Engineer: A phenylalanine sits on a helix near the C-terminal tail of our target, a toxin from the PVC group. The binder is an antibody Fv.

The target sequence is: MKKVFDWNNAKNKKLIKERHISFEAVVSLIESGNIIALVTGKGKYAHQKQFIVELNRYIYVIPFVEDEKKIFLKTIIPSRRLTKKFLSGGTGHEKI

The starting antibody is: VH: QVQLVQSGAELKKPGSSVKVSCKASGYSDDYFFNNWVKQAPGQGLEWIGRIFLFIDVTHYNQDFKDKATLTVDKSTNTAYMELSSLRSEDTAVYYCARSYFRGDYDWGQGTLVTVSS VL: DIQMTQSPSTLSASVGDRVTITCKASENIGLYLSWYQQKPGKAPKLLIYGGSKQQTGVPSRFSGSGSGTDFTLTISSLQPDDFATYYCGQARNQSLTFGQGTKVEVK

This is the structural model for those sequences.
């Protein structure tokens, strides 16, 4: 039984406008299996799960909740710490 | 305390098929990646493919796309690899490997598949 | 595909030696590099992930370094339990590719 992805449409418009990234782009990565990890949140966020993905050589965290039929994506958070952890082999000296 | 237990050794004739199982315990959900790896006698490790169980997405090494079929039975937490049209070069130990993160794998004990006439 | 080239293929060493194994990727893999130990008749065992991070329970004499394309596994003082074959493996692009292996054997 395959769940569908969903999100708040106003949040998606804000992400596109302010961060130039969409839930559709993230879902495309997830559905193609291009995922670094799926983890559970810590502390006060233990009720949420998080996809960790790479897009355009940067690492993003996508918190979500789920029920029997849906995976609801809450936001898309850029992570400098995880970008350094997974991609730092080129810091300061990489040619783009 | 993750445990991956694979099915026993198989002796097969050329042209037949084989289905290797890999049962997991200690995983409480479907958040993990399941990989299959081939090791021919005296040789190194060769990746066959993987499945991300949470959304049932499968990727194959191009060299195995027409040889291997990967599936999972979530109700028994068991992954399967079927090898078709067996040939002598398919003789190898086949490993399953699982992790929640890309690259941090727990390995099963291996299953020897021998293909001989 | 990203190709991984290990060096050397075979290495003779004595207990107490410092052992260095190198692994070169055909393109930049960041820190998506792991090292595995395999003994005859056994499954591979994860030693190092993320280029340099020790897996739980791995002795401190095992260390990893490098990033991008060039990676090194070092055993600071070889022990009898360390005679085995070692593999590097990359996970940068969703597939796994492995080096051909380095057999560390008794001198």
């Amino acid at each position: 039984m395959k769940k569908v992805f969903d999100w708040n449409n106003a949040k998606n418009k804000k992400l596109i406008k302010e961060r130039h990234i969409s839930f559709e782009a993230v879902v495309s990565l997830i559905e193609s299996g291009n995922i670094i990890a799926l983890v559970t949140g810590k502390g006060k966020y233990a009720h949420q799960k998080q996809f960790i993905v790479e897009l355009n050589r940067y690492i993003y965290v996508i918190p979500f909740v789920e029920d029997e039929k849906k995976i609801f994506l809450k936001t898309i958070i850029p992570s400098r710490r995880l970008t350094k952890k997974f991609l730092s082999g080129g810091t300061g000296h990489e040619k783009i | 305390q993750v445990q991956l237990v694979q099915s026993g050794a198989e002796l097969k004739k050329p042209g037949s098929s084989v289905k290797v199982s890999c049962k997991a315990s200690g995983y409480s959900d479907d958040y993990f990646f399941n990989n299959w790896v081939k090791q021919a006698p005296g040789q190194g490790l060769e990746w066959i493919g993987r499945i991300f169980l949470f959304i049932d997405v499968t990727h194959y090494n191009q060299d195995f796309k027409d040889k291997a079929t990967l599936t999972v039975d979530k109700s028994t937490n068991t992954a399967y690899m079927e090898l078709s049209s067996l040939r002598s070069e398919d003789t190898a130990v086949y490993y399953c490997a699982r992790s929640y993160f890309r690259g941090d794998y727990d390995w099963g004990q291996g299953t020897l598949v021998t293909v001989s006439s | 595909d990203i190709q991984m080239t290990q060096s050397p293929s075979t290495l003779s060493a004595s207990v107490g030696d410092r052992v260095t194994i190198t692994c070169k990727a055909s393109e930049n893999i960041g820190l998506y590099l792991s090292w595995y130990q395999q003994k005859p008749g056994k499954a591979p065992k994860l030693l190092i992930y993320g280029g340099s991070k020790q897996q739980t329970g791995v002795p401190s004499r095992f260390s990893g370094s490098g990033s991008g394309t060039d990676f090194t596994l070092t055993i600071s003082s070889l022990q009898p339990d360390d005679f085995a074959t070692y593999y590097c493996g990359q996970a940068r692009n969703q597939s796994l590719t492995f080096g051909q292996g380095t057999k560390v054997e008794v001198k």

How do they meet?

Analyst: That residue, target F86, forms a backbone hydrogen bond with the light-chain CDR-L1 loop, while the heavy-chain loops cover the target's strands and its G33 to I35 loop. Numbering is sequential along each chain. All structures and binding effects here are computed predictions, not laboratory measurements.

Engineer: What does heavy-chain Y100F + light-chain R92T do?

Analyst: It is predicted to impair binding. In the parent sequence, our best so far, heavy-chain Y100 grazes target I36, A37 and L38, and light-chain R92 forms a salt bridge with target E54. Threonine removes that charge, but the design has no reliable pose, and neither edit can be singled out.

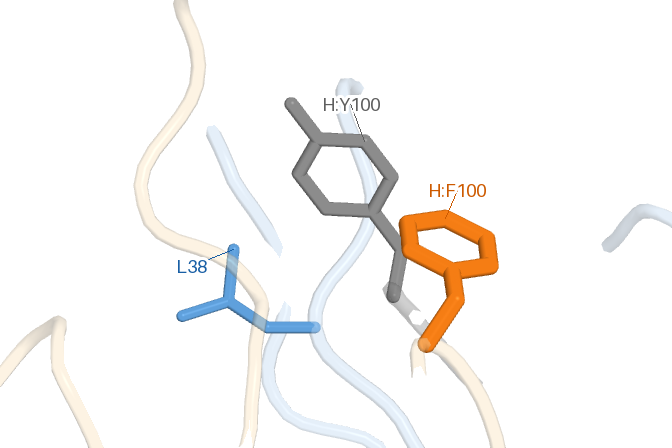
Heavy-chain Y100F beside target L38, with the old side chain gray, the new one orange and the target blue. Throughout, dashed lines are the polar contacts of just the one model drawn; the description keeps to bonds found in a majority of the models.

Engineer: And light-chain R92L alone?

Analyst: Predicted affinity falls, again without a dependable pose. Leucine cannot pair with target E54, so that salt bridge probably outweighs any repulsion between the arginine and nearby target R57.

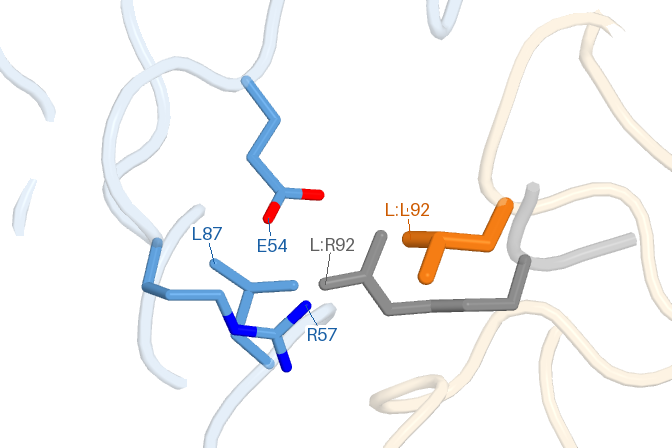
Light-chain R92L with target E54, R57 and L87.

Engineer: What about heavy-chain F101M + light-chain G30L?

Analyst: The modelled interaction is about as strong, so the parent sequence stays. In CDR-H3, methionine keeps target A37 and trades V39 for F86. The leucine rests against target L87, where glycine only brushed F86. Gains and losses may cancel.

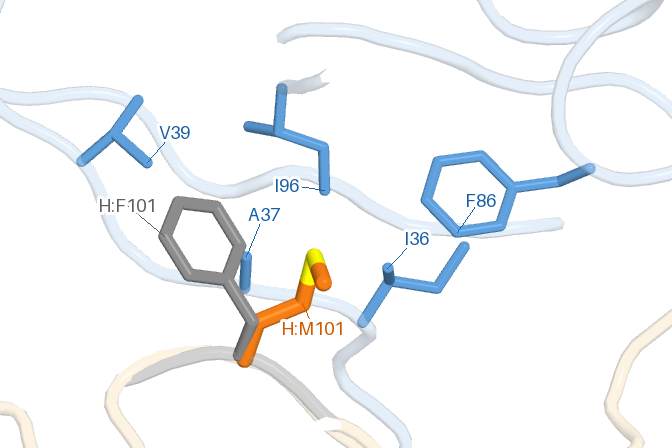
Heavy-chain F101M with target I36, A37, V39 and F86.

Engineer: How does heavy-chain F52W fare?

Analyst: Predicted affinity holds level, and the edit is not kept. The larger CDR-H2 ring retains target I35 and L38 and adds G33 and F51, while heavy-chain V57 loses target G33. There seems to be room for tryptophan, but no net reward.

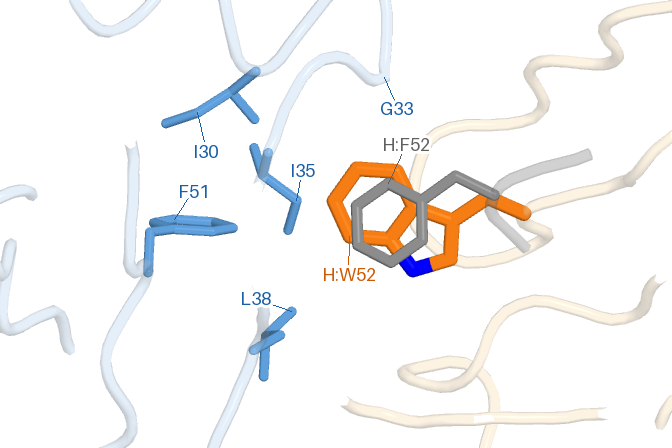
Heavy-chain F52W with target G33, I35, L38 and F51.

Engineer: Heavy-chain F54D + light-chain G30T?

Analyst: The pair is predicted to destabilize the complex, and no trustworthy pose emerges. Heavy-chain F54 lies against target L38, F51, F64, E66 and I71, a largely hydrophobic strand surface. Aspartate would plausibly be costly to bury there, especially beside acidic E66, though replacing the light-chain glycine near target F86 may contribute.

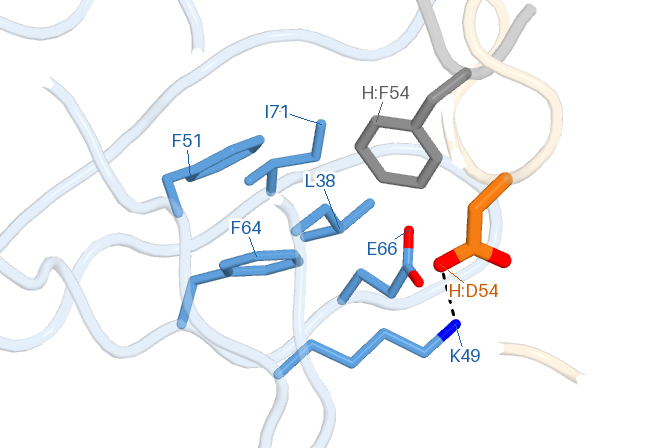
Heavy-chain F54D with target L38, F51, F64, E66 and I71.

Engineer: What happens with light-chain Y32L?

Analyst: It roughly matches the parent sequence in silico and is left out. Tyrosine touches target I36, F86 and L87, whereas leucine keeps only F86. The contacts don't explain why that loss is tolerated.

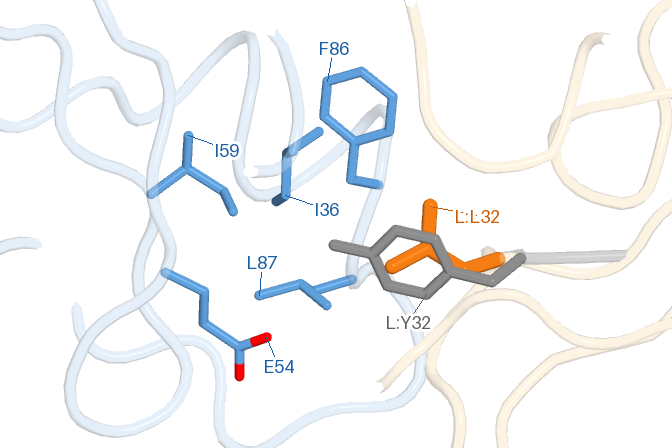
Light-chain Y32L with target I36, F86 and L87.

Engineer: And heavy-chain F54K + light-chain Y32N?

Analyst: This design underperforms in silico and cannot be placed with confidence. Polar side chains replace the heavy-chain ring against target F51 and F64 and the light-chain ring against target F86 and L87. Lost hydrophobic packing at either site could be responsible.

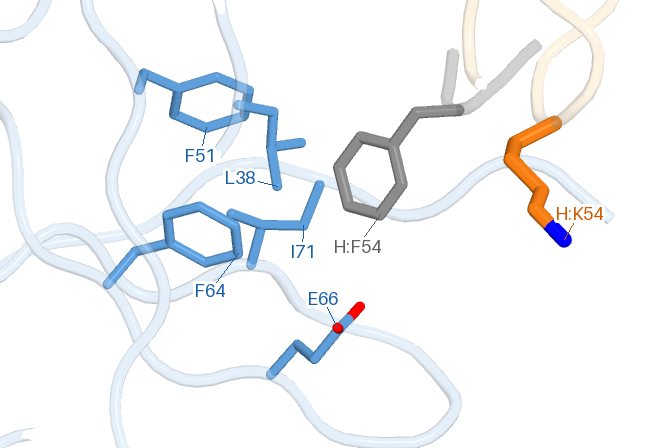
Heavy-chain F54K, laid onto the parent's pose, with target L38, F51, F64, E66 and I71.

Engineer: What about light-chain L31K + Q94I?

Analyst: Predicted affinity rises, and this becomes the parent sequence. Lysine preserves leucine's backbone hydrogen bond to target F86 and its contact with S88, and adds a hydrogen bond to the target G90 backbone. Isoleucine meets target N34 as glutamine did. A long hydrogen-bond donor may suit the tail's carbonyls, but either edit could account for the gain.

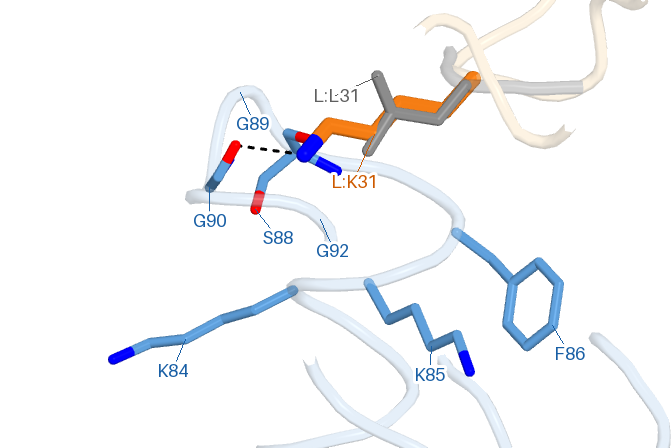
Light-chain L31K with target K84, F86, S88 and G90.

Engineer: How about heavy-chain I55L + light-chain G30Y?

Analyst: The modelled interaction gets stronger, and both edits join the parent sequence. Where glycine skimmed target F86 and L87, tyrosine lies against L87 and hydrogen-bonds to target R57. The heavy-chain leucine keeps target I30 but loses E31. The tyrosine looks the likelier contributor, although no design isolates it.

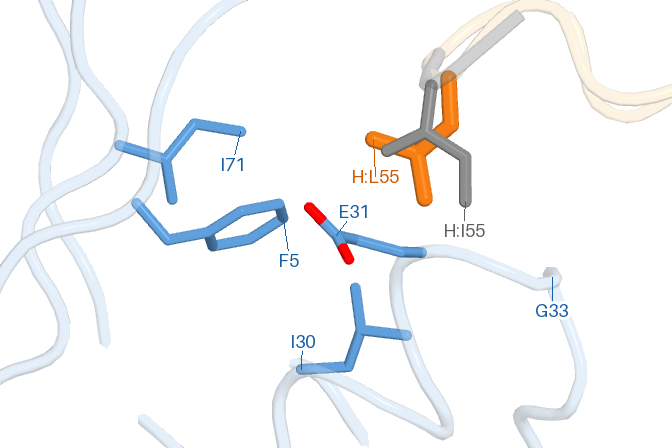
Heavy-chain I55L with target F5, I30, E31 and I71.

Engineer: Heavy-chain F101D + light-chain K31S?

Analyst: That is predicted to impair binding. In the current parent, heavy-chain F101 nestles among target I36, A37, V39, I52, L82 and F86; aspartate retains only F86. Serine loses lysine's hydrogen bonds to the target K84 and F86 backbones. A charge probably suits that hydrophobic patch poorly, but both edits shed contacts.

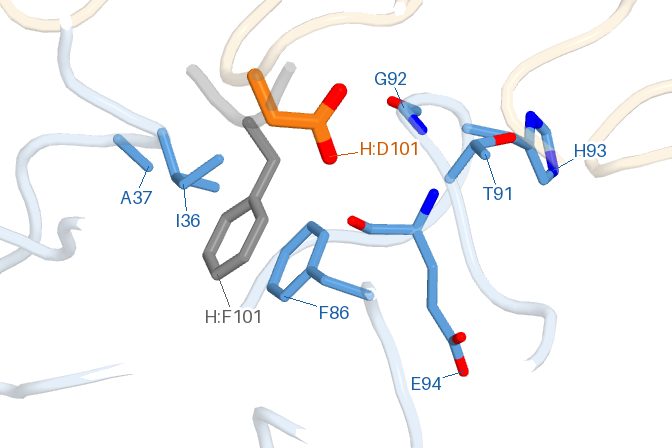
Heavy-chain F101D with target I36, A37 and F86.

Engineer: And heavy-chain F52Y + light-chain K31S?

Analyst: The modelled interaction gets weaker. Tyrosine holds target I35 but loses L38. Here serine keeps the target F86 backbone bond and hydrogen-bonds to S88, yet the bond to target K84 is gone again. Both serine designs hint that lysine's reach matters, though each carries another edit.

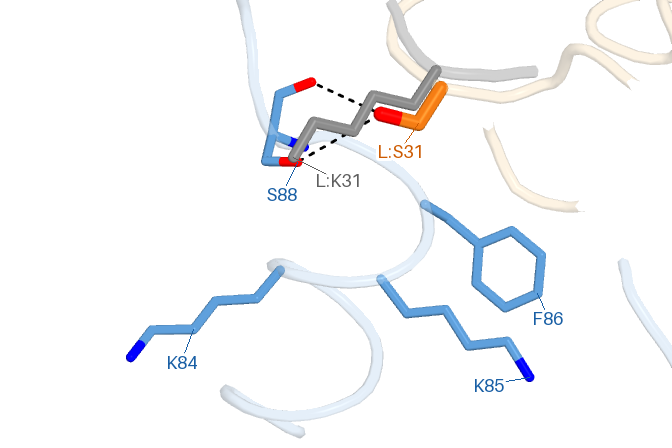
Light-chain K31S with target K84, K85, F86 and S88.

Engineer: What does heavy-chain F101I do?

Analyst: Predicted binding is essentially unchanged, so phenylalanine stays. Of the ring's broad patch, isoleucine reaches only target A37 and F86. Together with the methionine design, this suggests that hydrophobic character matters more here than aromaticity.

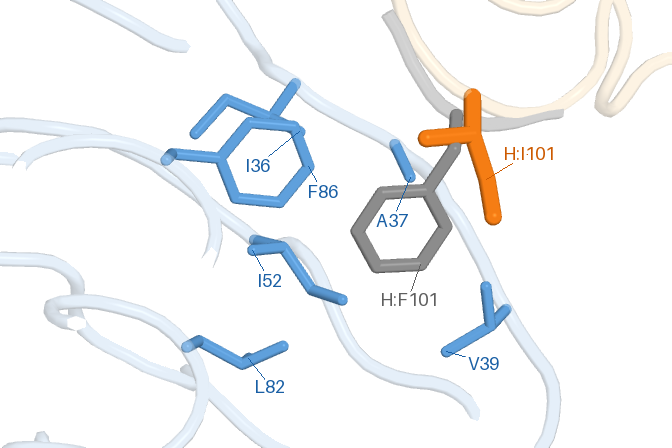
Heavy-chain F101I with target I36, A37, V39, I52, L82 and F86.

Engineer: And heavy-chain F54N?

Analyst: It is predicted to destabilize the complex. Asparagine gives up the ring's packing around target L38, F51 and F64, and merely grazes K49. As a lone edit, it supports the inference that losing this ring also hurt the aspartate and lysine designs, and that charge is not the whole explanation.

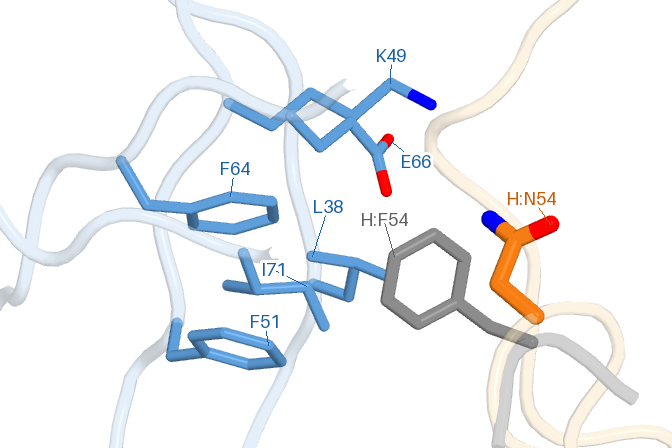
Heavy-chain F54N with target L38, K49, F51 and F64.

Engineer: What about heavy-chain V57L + Y100D?

Analyst: Predicted affinity falls sharply. Leucine settles against target E31, which valine only brushed, while aspartate loses tyrosine's light touch on target I36 to L38. The pose shifts, with heavy-chain F33 losing target I35 and heavy-chain F101 losing target I52 and F86. Heavy-chain Y100 may support the shape of CDR-H3, but the leucine could also drive the shift.

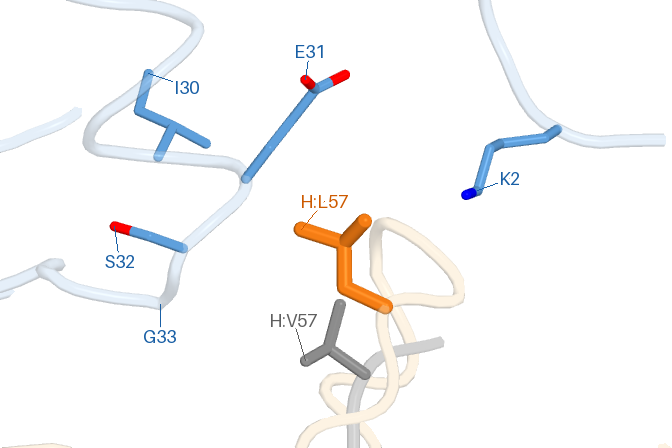
Heavy-chain V57L with target I30, E31, S32 and G33.

Engineer: How does heavy-chain V57Q fare?

Analyst: It is predicted to improve binding and is carried forward. Valine hardly reached target E31 to G33, whereas glutamine hydrogen-bonds to the backbone of target I30 and E31. Its amide probably satisfies exposed carbonyls at the end of that helix. Nearby, heavy-chain L55 trades target I30 for F51.

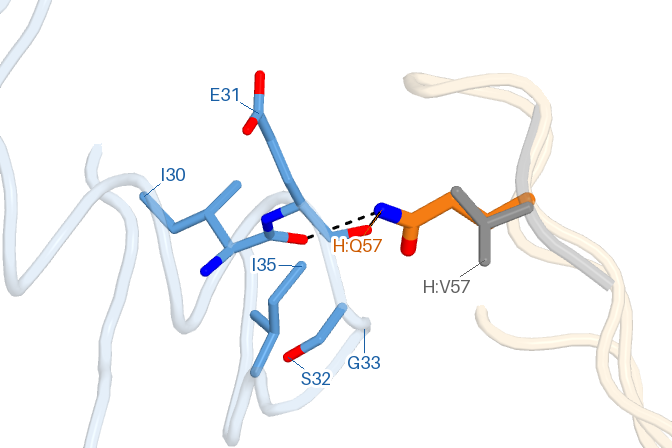
Heavy-chain V57Q with target I30, E31, S32 and G33.

Engineer: Which design is best overall?

Analyst: The one combining heavy-chain I55L + V57Q with light-chain G30Y + L31K + Q94I. It far outperforms the start in silico, although its predicted interface is only moderately confident.

Its sequence is: VH: QVQLVQSGAELKKPGSSVKVSCKASGYSDDYFFNNWVKQAPGQGLEWIGRIFLFLDQTHYNQDFKDKATLTVDKSTNTAYMELSSLRSEDTAVYYCARSYFRGDYDWGQGTLVTVSS VL: DIQMTQSPSTLSASVGDRVTITCKASENIYKYLSWYQQKPGKAPKLLIYGGSKQQTGVPSRFSGSGSGTDFTLTISSLQPDDFATYYCGQARNISLTFGQGTKVEVK

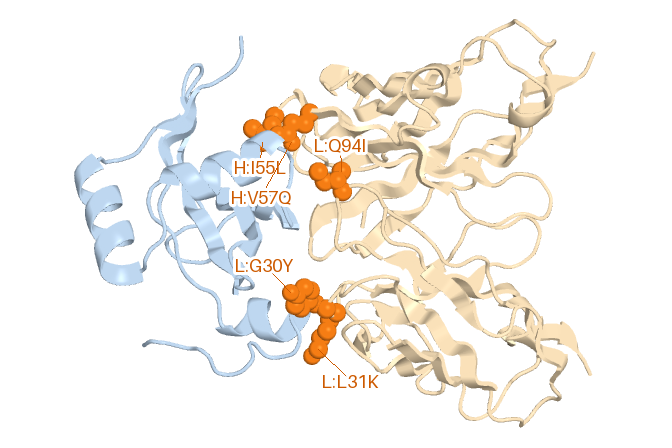
The whole final complex, with the target pale blue, the binder pale orange and side chains that differ from the start as orange spheres.

Engineer: So what does this target want from a binder?

Analyst: The predictions favor hydrophobic packing on its strands, with polar contacts around it. Heavy-chain F54 covers target L38, F51 and F64, and heavy-chain 52, as phenylalanine or tryptophan, covers target I35 and L38. Heavy-chain 101 suits a hydrophobic side chain near target A37, with or without a ring.

Around those positions, they favor glutamine at heavy-chain 57 for the target's helix backbone and arginine at light-chain 92 for target E54. Light-chain Y30 and K31 suit the region around target F86 to S88, though their support comes from paired edits, and light-chain 32 accepts tyrosine or leucine.

They argue against polar replacements at heavy-chain 54 and against removing the charge at light-chain 92. Less certainly, since those edits never appear alone, they disfavor aspartate at heavy-chain 101, serine at light-chain 31 and replacing heavy-chain Y100.